Student: How does a nanobody grip a site where glycines leave strand backbone exposed among aromatic rings and scattered charges? The target is a YggL family protein from Azonexaceae.

Target sequence: MTTRHNHRQRKKLHLGEYKELGFTVEIQFVEGLSDAAQDAFLDAFVGQVIEVRKLMYGGSFSYGFVCRDTRADATEEDRTAVREWLAQRSEVQSASVSELVDAWR

Starting nanobody: QVQLQESGGGLVQAGGSLRLSCAASGRSIDNLDVAWFRQTPGKEREFVAAIFWLIGKTLYADSVKGRLTISRGNAKNTVSLQMNVLKPDDTAVYYCAALDFEGGQMDTYWGQGTQVTVSS

Co-folded model of the target and the binder:
Amino acid sequence: MTTRHNHRQRKKLHLGEYKELGFTVEIQFVEGLSDAAQDAFLDAFVGQVIEVRKLMYGGSFSYGFVCRDTRADATEEDRTAVREWLAQRSEVQSASVSELVDAWR
Amino acid sequence: QVQLQESGGGLVQAGGSLRLSCAASGRSIDNLDVAWFRQTPGKEREFVAAIFWLIGKTLYADSVKGRLTISRGNAKNTVSLQMNVLKPDDTAVYYCAALDFEGGQMDTYWGQGTQVTVSS
């Protein structure tokens, strides 16, 4: 059964509301960033903030999500670290992170 | 729309192995982030493992590291969970889930679940 049935159907099935908190990330690269530069950026992103903080990144470059690799929630410190790291990167024209949300709704 | 169907569950003795499969239809699973969760009656769903397509990484809960392996499946449009050295505590309904970020939003799909029972 697919979940086109959304959050409401999960509650009806008594599976409980899933509460593993994470946050979404939107990233816009500078115009003309090469594929090789994007790959290098991804390696740096994963190695310097995501894995160091025991986080995980899903989705695409332009829109993804960050969550913790355990039952523990992502924290405001995690959000801030990711936002600040992205803000310092010359490859990034703009980026935003969401408030903490249930990542596996 | 994406539909997910789990298979491969069953009854197994402690120390044994099972291989679960998650088959997708409606979309290529290669562009979806896929996870396995499990649930026992009266408890919340527990994360087990995930495979992330963009970064090419896998993630495991501490309780299953070294025993369970998530991978892209050999069968068309599948993701597998190889489960080794099974323990009674691994008894649960196992669900696969997928996140789809195409179209500028995050859509979540869940399978119906497959029962795994590990006897002592």
């Amino acid at each position: 059964m697919t979940t086109r049935h959304n959050h409401r159907q999960r509650k009806k099935l008594h599976l409980g509301e899933y509460k593993e908190l994470g946050f979404t990330v939107e990233i816009q690269f500078v115009e003309g960033l090469s594929d090789a530069a994007q790959d290098a950026f991804l390696d740096a992103f994963v190695g310097q903030v995501i894995e160091v903080r025991k986080l995980m990144y899903g989705g695409s470059f332009s829109y993804g999500f960050v969550c913790r690799d355990t039952r523990a929630d992502a924290t405001e410190e995690d959000r801030t670290a990711v936002r600040e790291w992205l803000a310092q990167r010359s490859e990034v024209q703009s980026a935003s992170v969401s408030e903490l949300v249930d990542a596996w709704r | 729309q994406v539909q997910l169907q789990e298979s491969g569950g069953g009854l197994v003795q402690a120390g044994g192995s099972l291989r679960l499969s998650c088959a997708a239809s409606g979309r290529s699973i290669d562009n979806l982030d896929v996870a396995w969760f499990r649930q026992t009656p009266g408890k919340e769903r527990e994360f087990v493992a995930a495979i992330f397509w963009l970064i090419g990484k896998t993630l495991y809960a501490d309780s299953v590291k070294g025993r369970l392996t998530i991978s892209r499946g050999n069968a068309k449009n599948t993701v597998s969970l190889q489960m080794n050295v099974l323990k009674p505590d691994d008894t649960a309904v196992y669900y696969c889930a997928a996140l789809d970020f195409e179209g500028g939003q995050m859509d979540t799909y869940w399978g119906q679940g497959t029962q795994v029972t590990v006897s002592s």

Tutor: It has to cover nonpolar surface while giving buried polar groups partners. All structures and outcomes here are computed, with no experiment behind them. Numbering is sequential along each chain, not by an antibody scheme.

Student: What does L99R/G104N do in CDR3?

Tutor: Predicted binding is improved, and this becomes the running best. Arg99 keeps leucine's contacts with target Phe65 and Trp104 and adds a hydrogen bond to the target's Ala103 backbone. Where glycine only grazed target Tyr63, Asn104 rests against it and hydrogen-bonds to target Glu26. Either bond could help, though the pose also shifts.

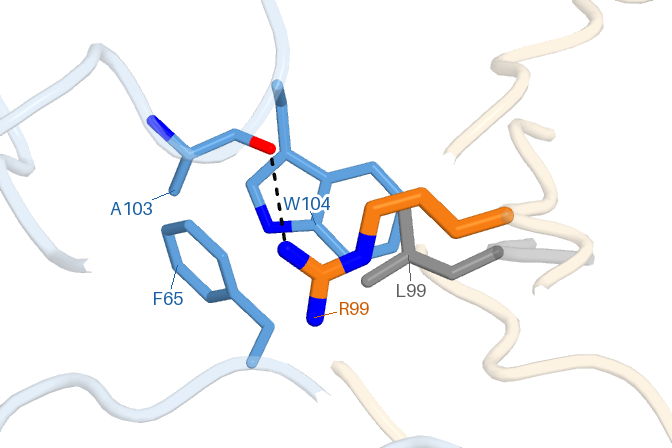
L99R beside target Phe65, Ala103 and Trp104, with the old side chain gray, the new orange and the target blue. In every panel, a dashed line is a polar contact in that particular model; the discussion ignores those that don't recur across predictions.

Student: And M106R, in the same loop?

Tutor: It is expected to reduce affinity sharply. Met106 lay against target Thr24 and Phe65, and with arginine no reliable pose emerges. That patch probably tolerates charge poorly.

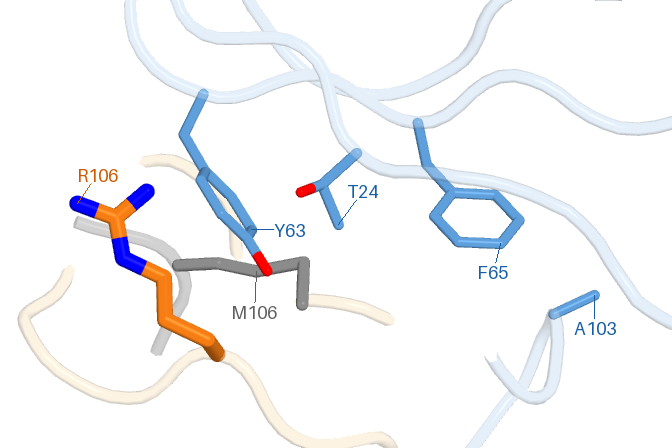
M106R with target Thr24, Tyr63, Phe65 and Ala103.

Student: What about I55R/Q105F, spanning CDR2 and CDR3?

Tutor: It comes out behind in the prediction. Arg55 trades isoleucine's contact with target Tyr57 for one with Val46 and a salt bridge to Asp43, while Phe105 reaches target Arg4. An exposed salt bridge may not repay lost nonpolar packing.

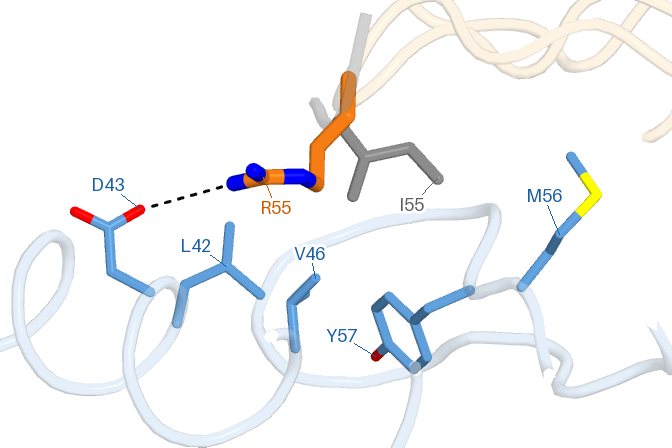
I55R with target Asp43, Val46 and Tyr57.

Student: How does T58R/R99I/F101H/N104Y fare?

Tutor: Predicted binding is greatly reduced, with no dependable pose. The variant removes the side chains that bonded to target Ala103 and Glu26, and puts a more polar ring where Phe101 covered target Gly58, Gly59 and Tyr63 through Phe65. Their effects cannot be separated.

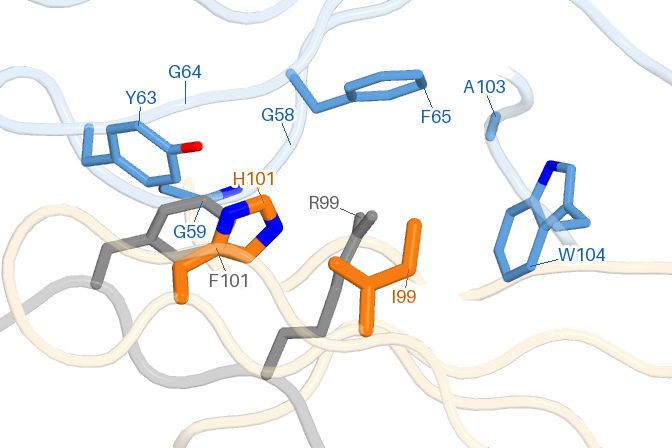
F101H/R99I with target Gly58, Gly59, Phe65 and Trp104.

Student: And I55P/K57R/L59I/Q105R, mostly in CDR2?

Tutor: It falls far behind in the prediction. Arg57 preserves the salt bridge to target Glu51, and Ile59 adds target Thr70, but Pro55 only skims target Tyr57. Binder Asp33 also loses its hydrogen bond to the target's Gly59 backbone. Proline may distort the loop.

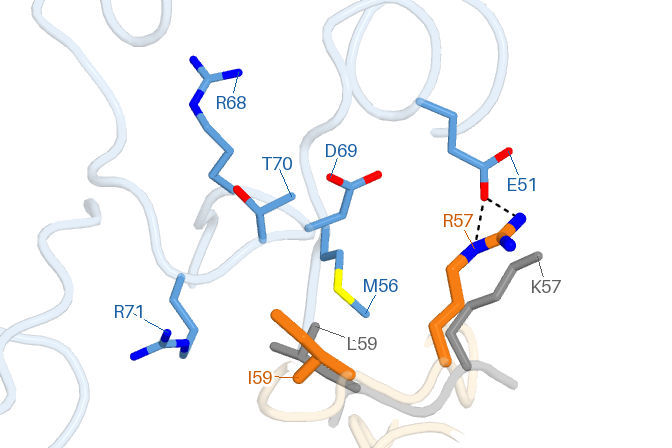
L59I/K57R with target Glu51, Met56, Asp69 and Thr70.

Student: What happens with D33V/L59V/R99V/N104T?

Tutor: Expected affinity drops steeply, and the binder cannot be placed with confidence. Valine cannot reproduce the side-chain hydrogen bonds that Asp33, in CDR1, and Arg99 made to target backbone, which plausibly contributes.

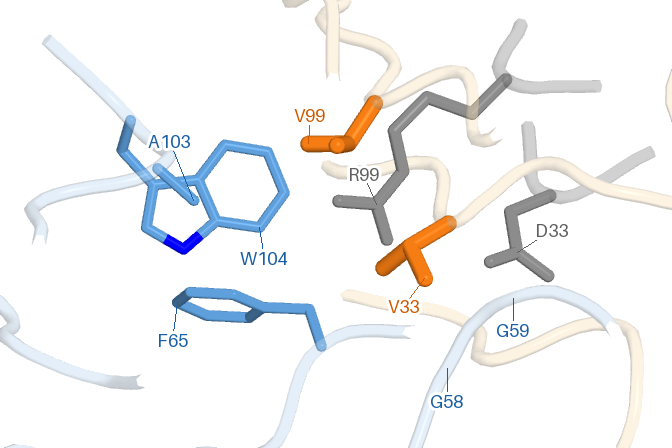
D33V/R99V with target Gly58, Gly59, Ala103 and Trp104.

Student: How about A98V/F101L/N104K/Q105Y, all in CDR3?

Tutor: Predicted binding is reduced. Lys104 forms a salt bridge with target Glu26, but Leu101 misses target Gly58, and in the shifted pose binder Ala97 leaves target Trp104. A flat ring may cover glycines better than a branched chain.

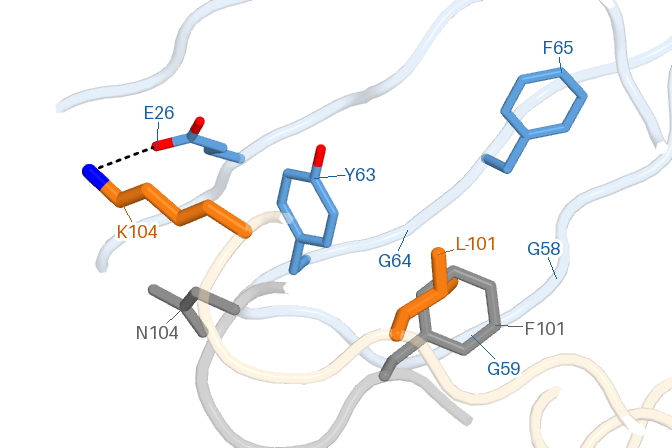
F101L/N104K with target Glu26, Gly58 and Tyr63, the old binder laid onto the new pose.

Student: And L54W/L59S/R99L/M106V?

Tutor: This variant is expected to reduce affinity. Trp54 keeps leucine's partners, and Ser59 moves from target Asp69 to Met56. The pose shifts, leaving Leu99 without a lasting contact and Val106 off target Thr24 and Phe65, which suggests a looser CDR3.

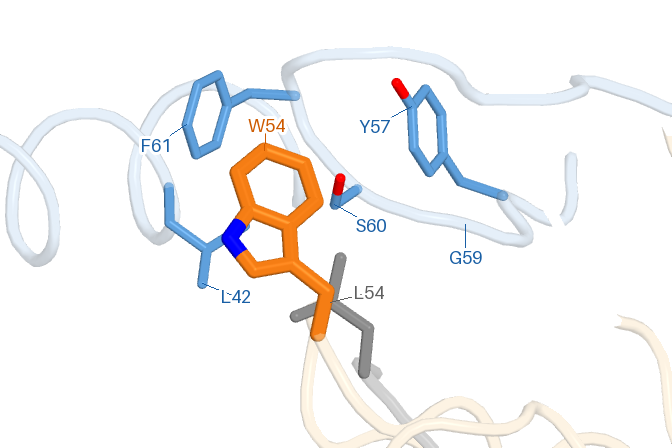
L54W with target Leu42, Tyr57, Ser60 and Phe61.

Student: What does K57Y/M106W do?

Tutor: It comes out far behind in the prediction. Trp106 touches more of the target than methionine did, adding Tyr63, Ala103 and Arg105, but binder Tyr57 replaces the salt bridge to target Glu51 with a hydrogen bond. The lost charge pair or the accompanying pose shift may outweigh the extra contact.

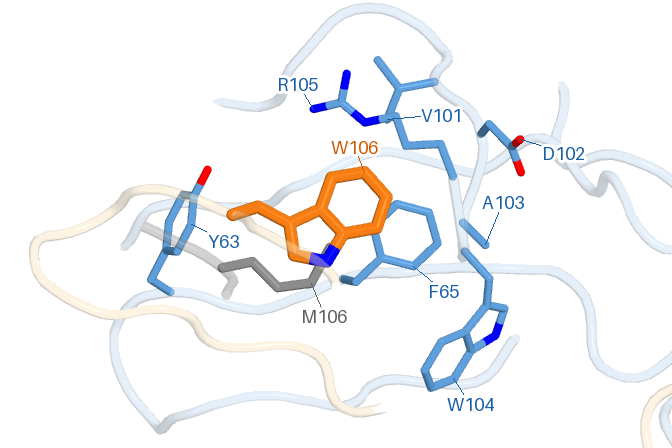
M106W with target Tyr63, Phe65, Ala103 and Arg105.

Student: What about L54M, in CDR2?

Tutor: Predicted binding is reduced. Methionine retains target Leu42, Ser60 and Phe61 but exchanges Tyr57 for Gly59. Its flexible chain may fit less snugly than branched leucine.

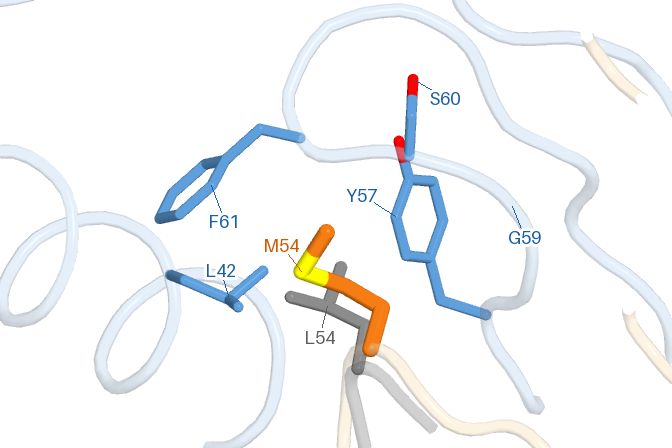
L54M with target Leu42, Tyr57, Gly59 and Phe61.

Student: And L54W by itself?

Tutor: It too is expected to reduce affinity. Tryptophan meets the same target residues as leucine, so the contacts don't explain the loss. Together with methionine, it suggests that leucine's size and shape suit this spot.

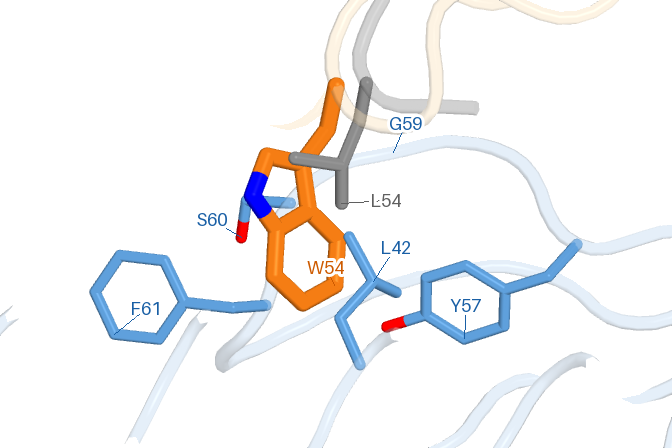
L54W with target Leu42, Tyr57, Ser60 and Phe61.

Student: How does T108F, in CDR3, fare?

Tutor: It is expected to enhance affinity greatly, and it joins the running best. Threonine touched only target Trp104, whereas Phe108 spans Ala103, Trp104 and Arg105. Binder Trp110 also gains packing and a backbone hydrogen bond at target Arg105. The broad ring seems to secure the target's C-terminal tail.

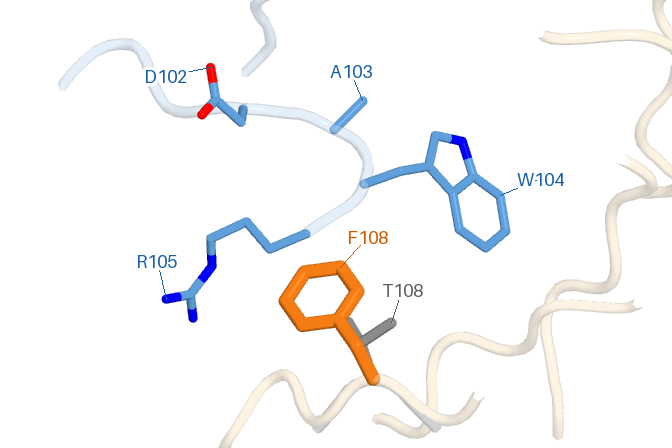
T108F with target Ala103, Trp104 and Arg105.

Student: And V34M/R99F, in CDR1 and CDR3?

Tutor: Predicted binding is much reduced. Neither new side chain holds a contact, and as the pose shifts, binder Ala35 and Ala97 lose target Trp104. Phenylalanine cannot supply arginine's bond to target Ala103, though Met34 might also disturb the fold.

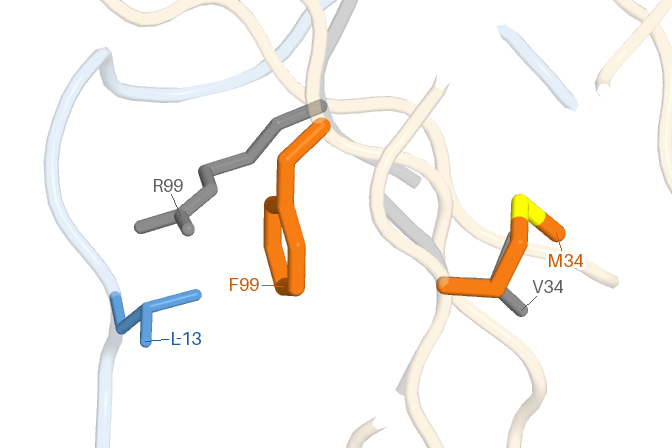
R99F/V34M with target Leu13, the old binder laid onto the new pose.

Student: What comes of F52G/K57E/A98G/F108Y?

Tutor: A large loss of affinity is predicted, and no trustworthy pose. Gly52 gives up the ring that lay on target Met56, and Glu57 brings a negative charge where lysine paired with target Glu51. Both are plausible causes, and Tyr108 cannot be judged separately.

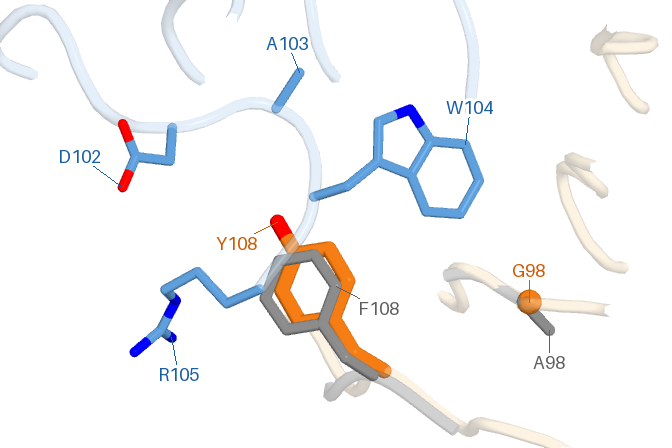
F108Y/A98G with target Asp102 through Arg105, the variant laid onto the earlier design's pose.

Student: And A50M/G56D/F101Y/D107S?

Tutor: It comes out ahead in the prediction, and all four substitutions enter the running best. In CDR2, Met50 reaches target Trp104, which alanine did not, and binder Phe52 gains target Tyr57, Gly58 and Cys67. Tyr101 keeps phenylalanine's contacts, while Asp56 and Ser107 make no stable ones. Fuller packing may be the reason, but no substitution is isolated.

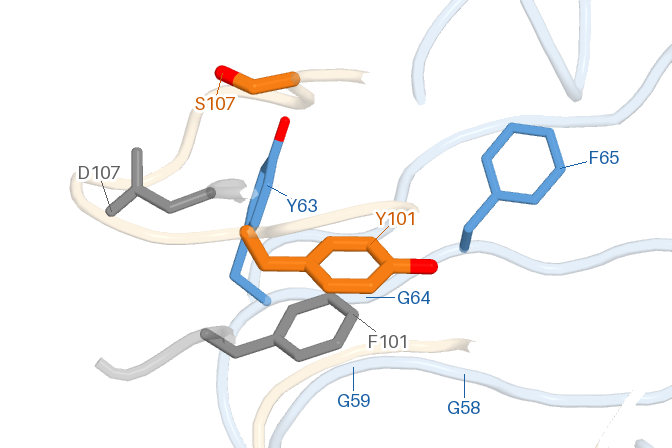
F101Y/D107S with target Gly58, Gly59, Tyr63, Gly64 and Phe65.

Student: What does F52L do?

Tutor: Predicted binding is essentially unchanged, so the running best keeps Phe52. Leucine holds target Met56 and Gly58 while losing Tyr57 and Cys67, suggesting that those last two contacts add little.

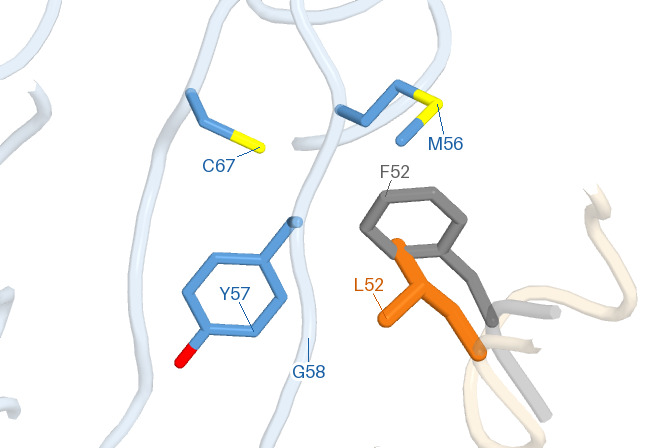
F52L with target Met56, Tyr57, Gly58 and Cys67.

Student: And D33K/I55F?

Tutor: It lands far behind in the prediction, without a credible pose. Asp33 sat against target Gly58, and Ile55 against target Val46, Met56 and Tyr57. A longer, oppositely charged chain or a bulkier ring could each disrupt that fit.

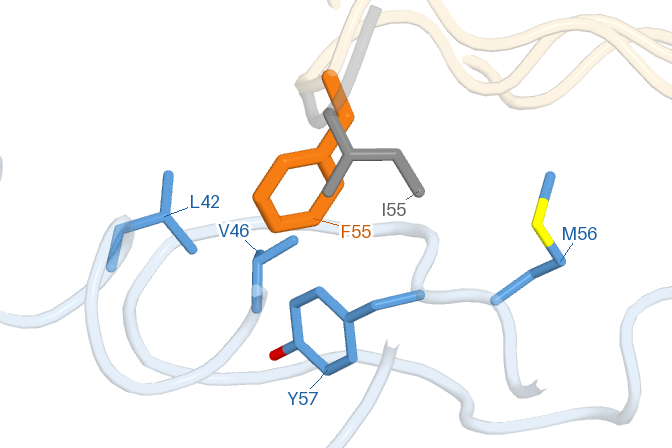
I55F with target Leu42, Val46, Met56 and Tyr57, the variant laid onto the earlier design's pose.

Student: Which design is best overall?

Tutor: The one carrying A50M/G56D/L99R/F101Y/G104N/D107S/T108F. Its predicted binding is greatly improved over the start, with a confidently modelled interface.

Final sequence: QVQLQESGGGLVQAGGSLRLSCAASGRSIDNLDVAWFRQTPGKEREFVAMIFWLIDKTLYADSVKGRLTISRGNAKNTVSLQMNVLKPDDTAVYYCAARDYEGNQMSFYWGQGTQVTVSS

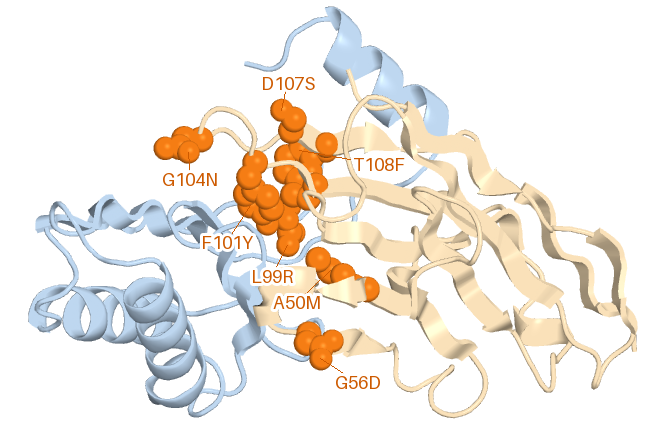
The final complex, target pale blue and binder pale orange, with side chains that differ from the start as orange spheres.

Student: So what does this target want from a binder?

Tutor: The predictions favor enclosing target Trp104 and its neighbors with nonpolar side chains. The clearest case is binder Phe108, accompanied by Met50 and framework Phe37 and Trp110. They also favor phenylalanine or tyrosine at binder position 101 over the target's glycines, Met106 against target Phe65, and branched Leu54 and Ile55 by the target's helix. Binder position 52 accepts phenylalanine or leucine.

The favored polar partners are binder Arg99 for the target's Ala103 backbone, Asn104 for target Glu26 and Lys57 for target Glu51, although none was changed alone. The predictions argue against arginine at binder position 106, methionine or tryptophan at 54, and combinations that replace Asp33 or strip away those polar partners, even when they add contacts elsewhere.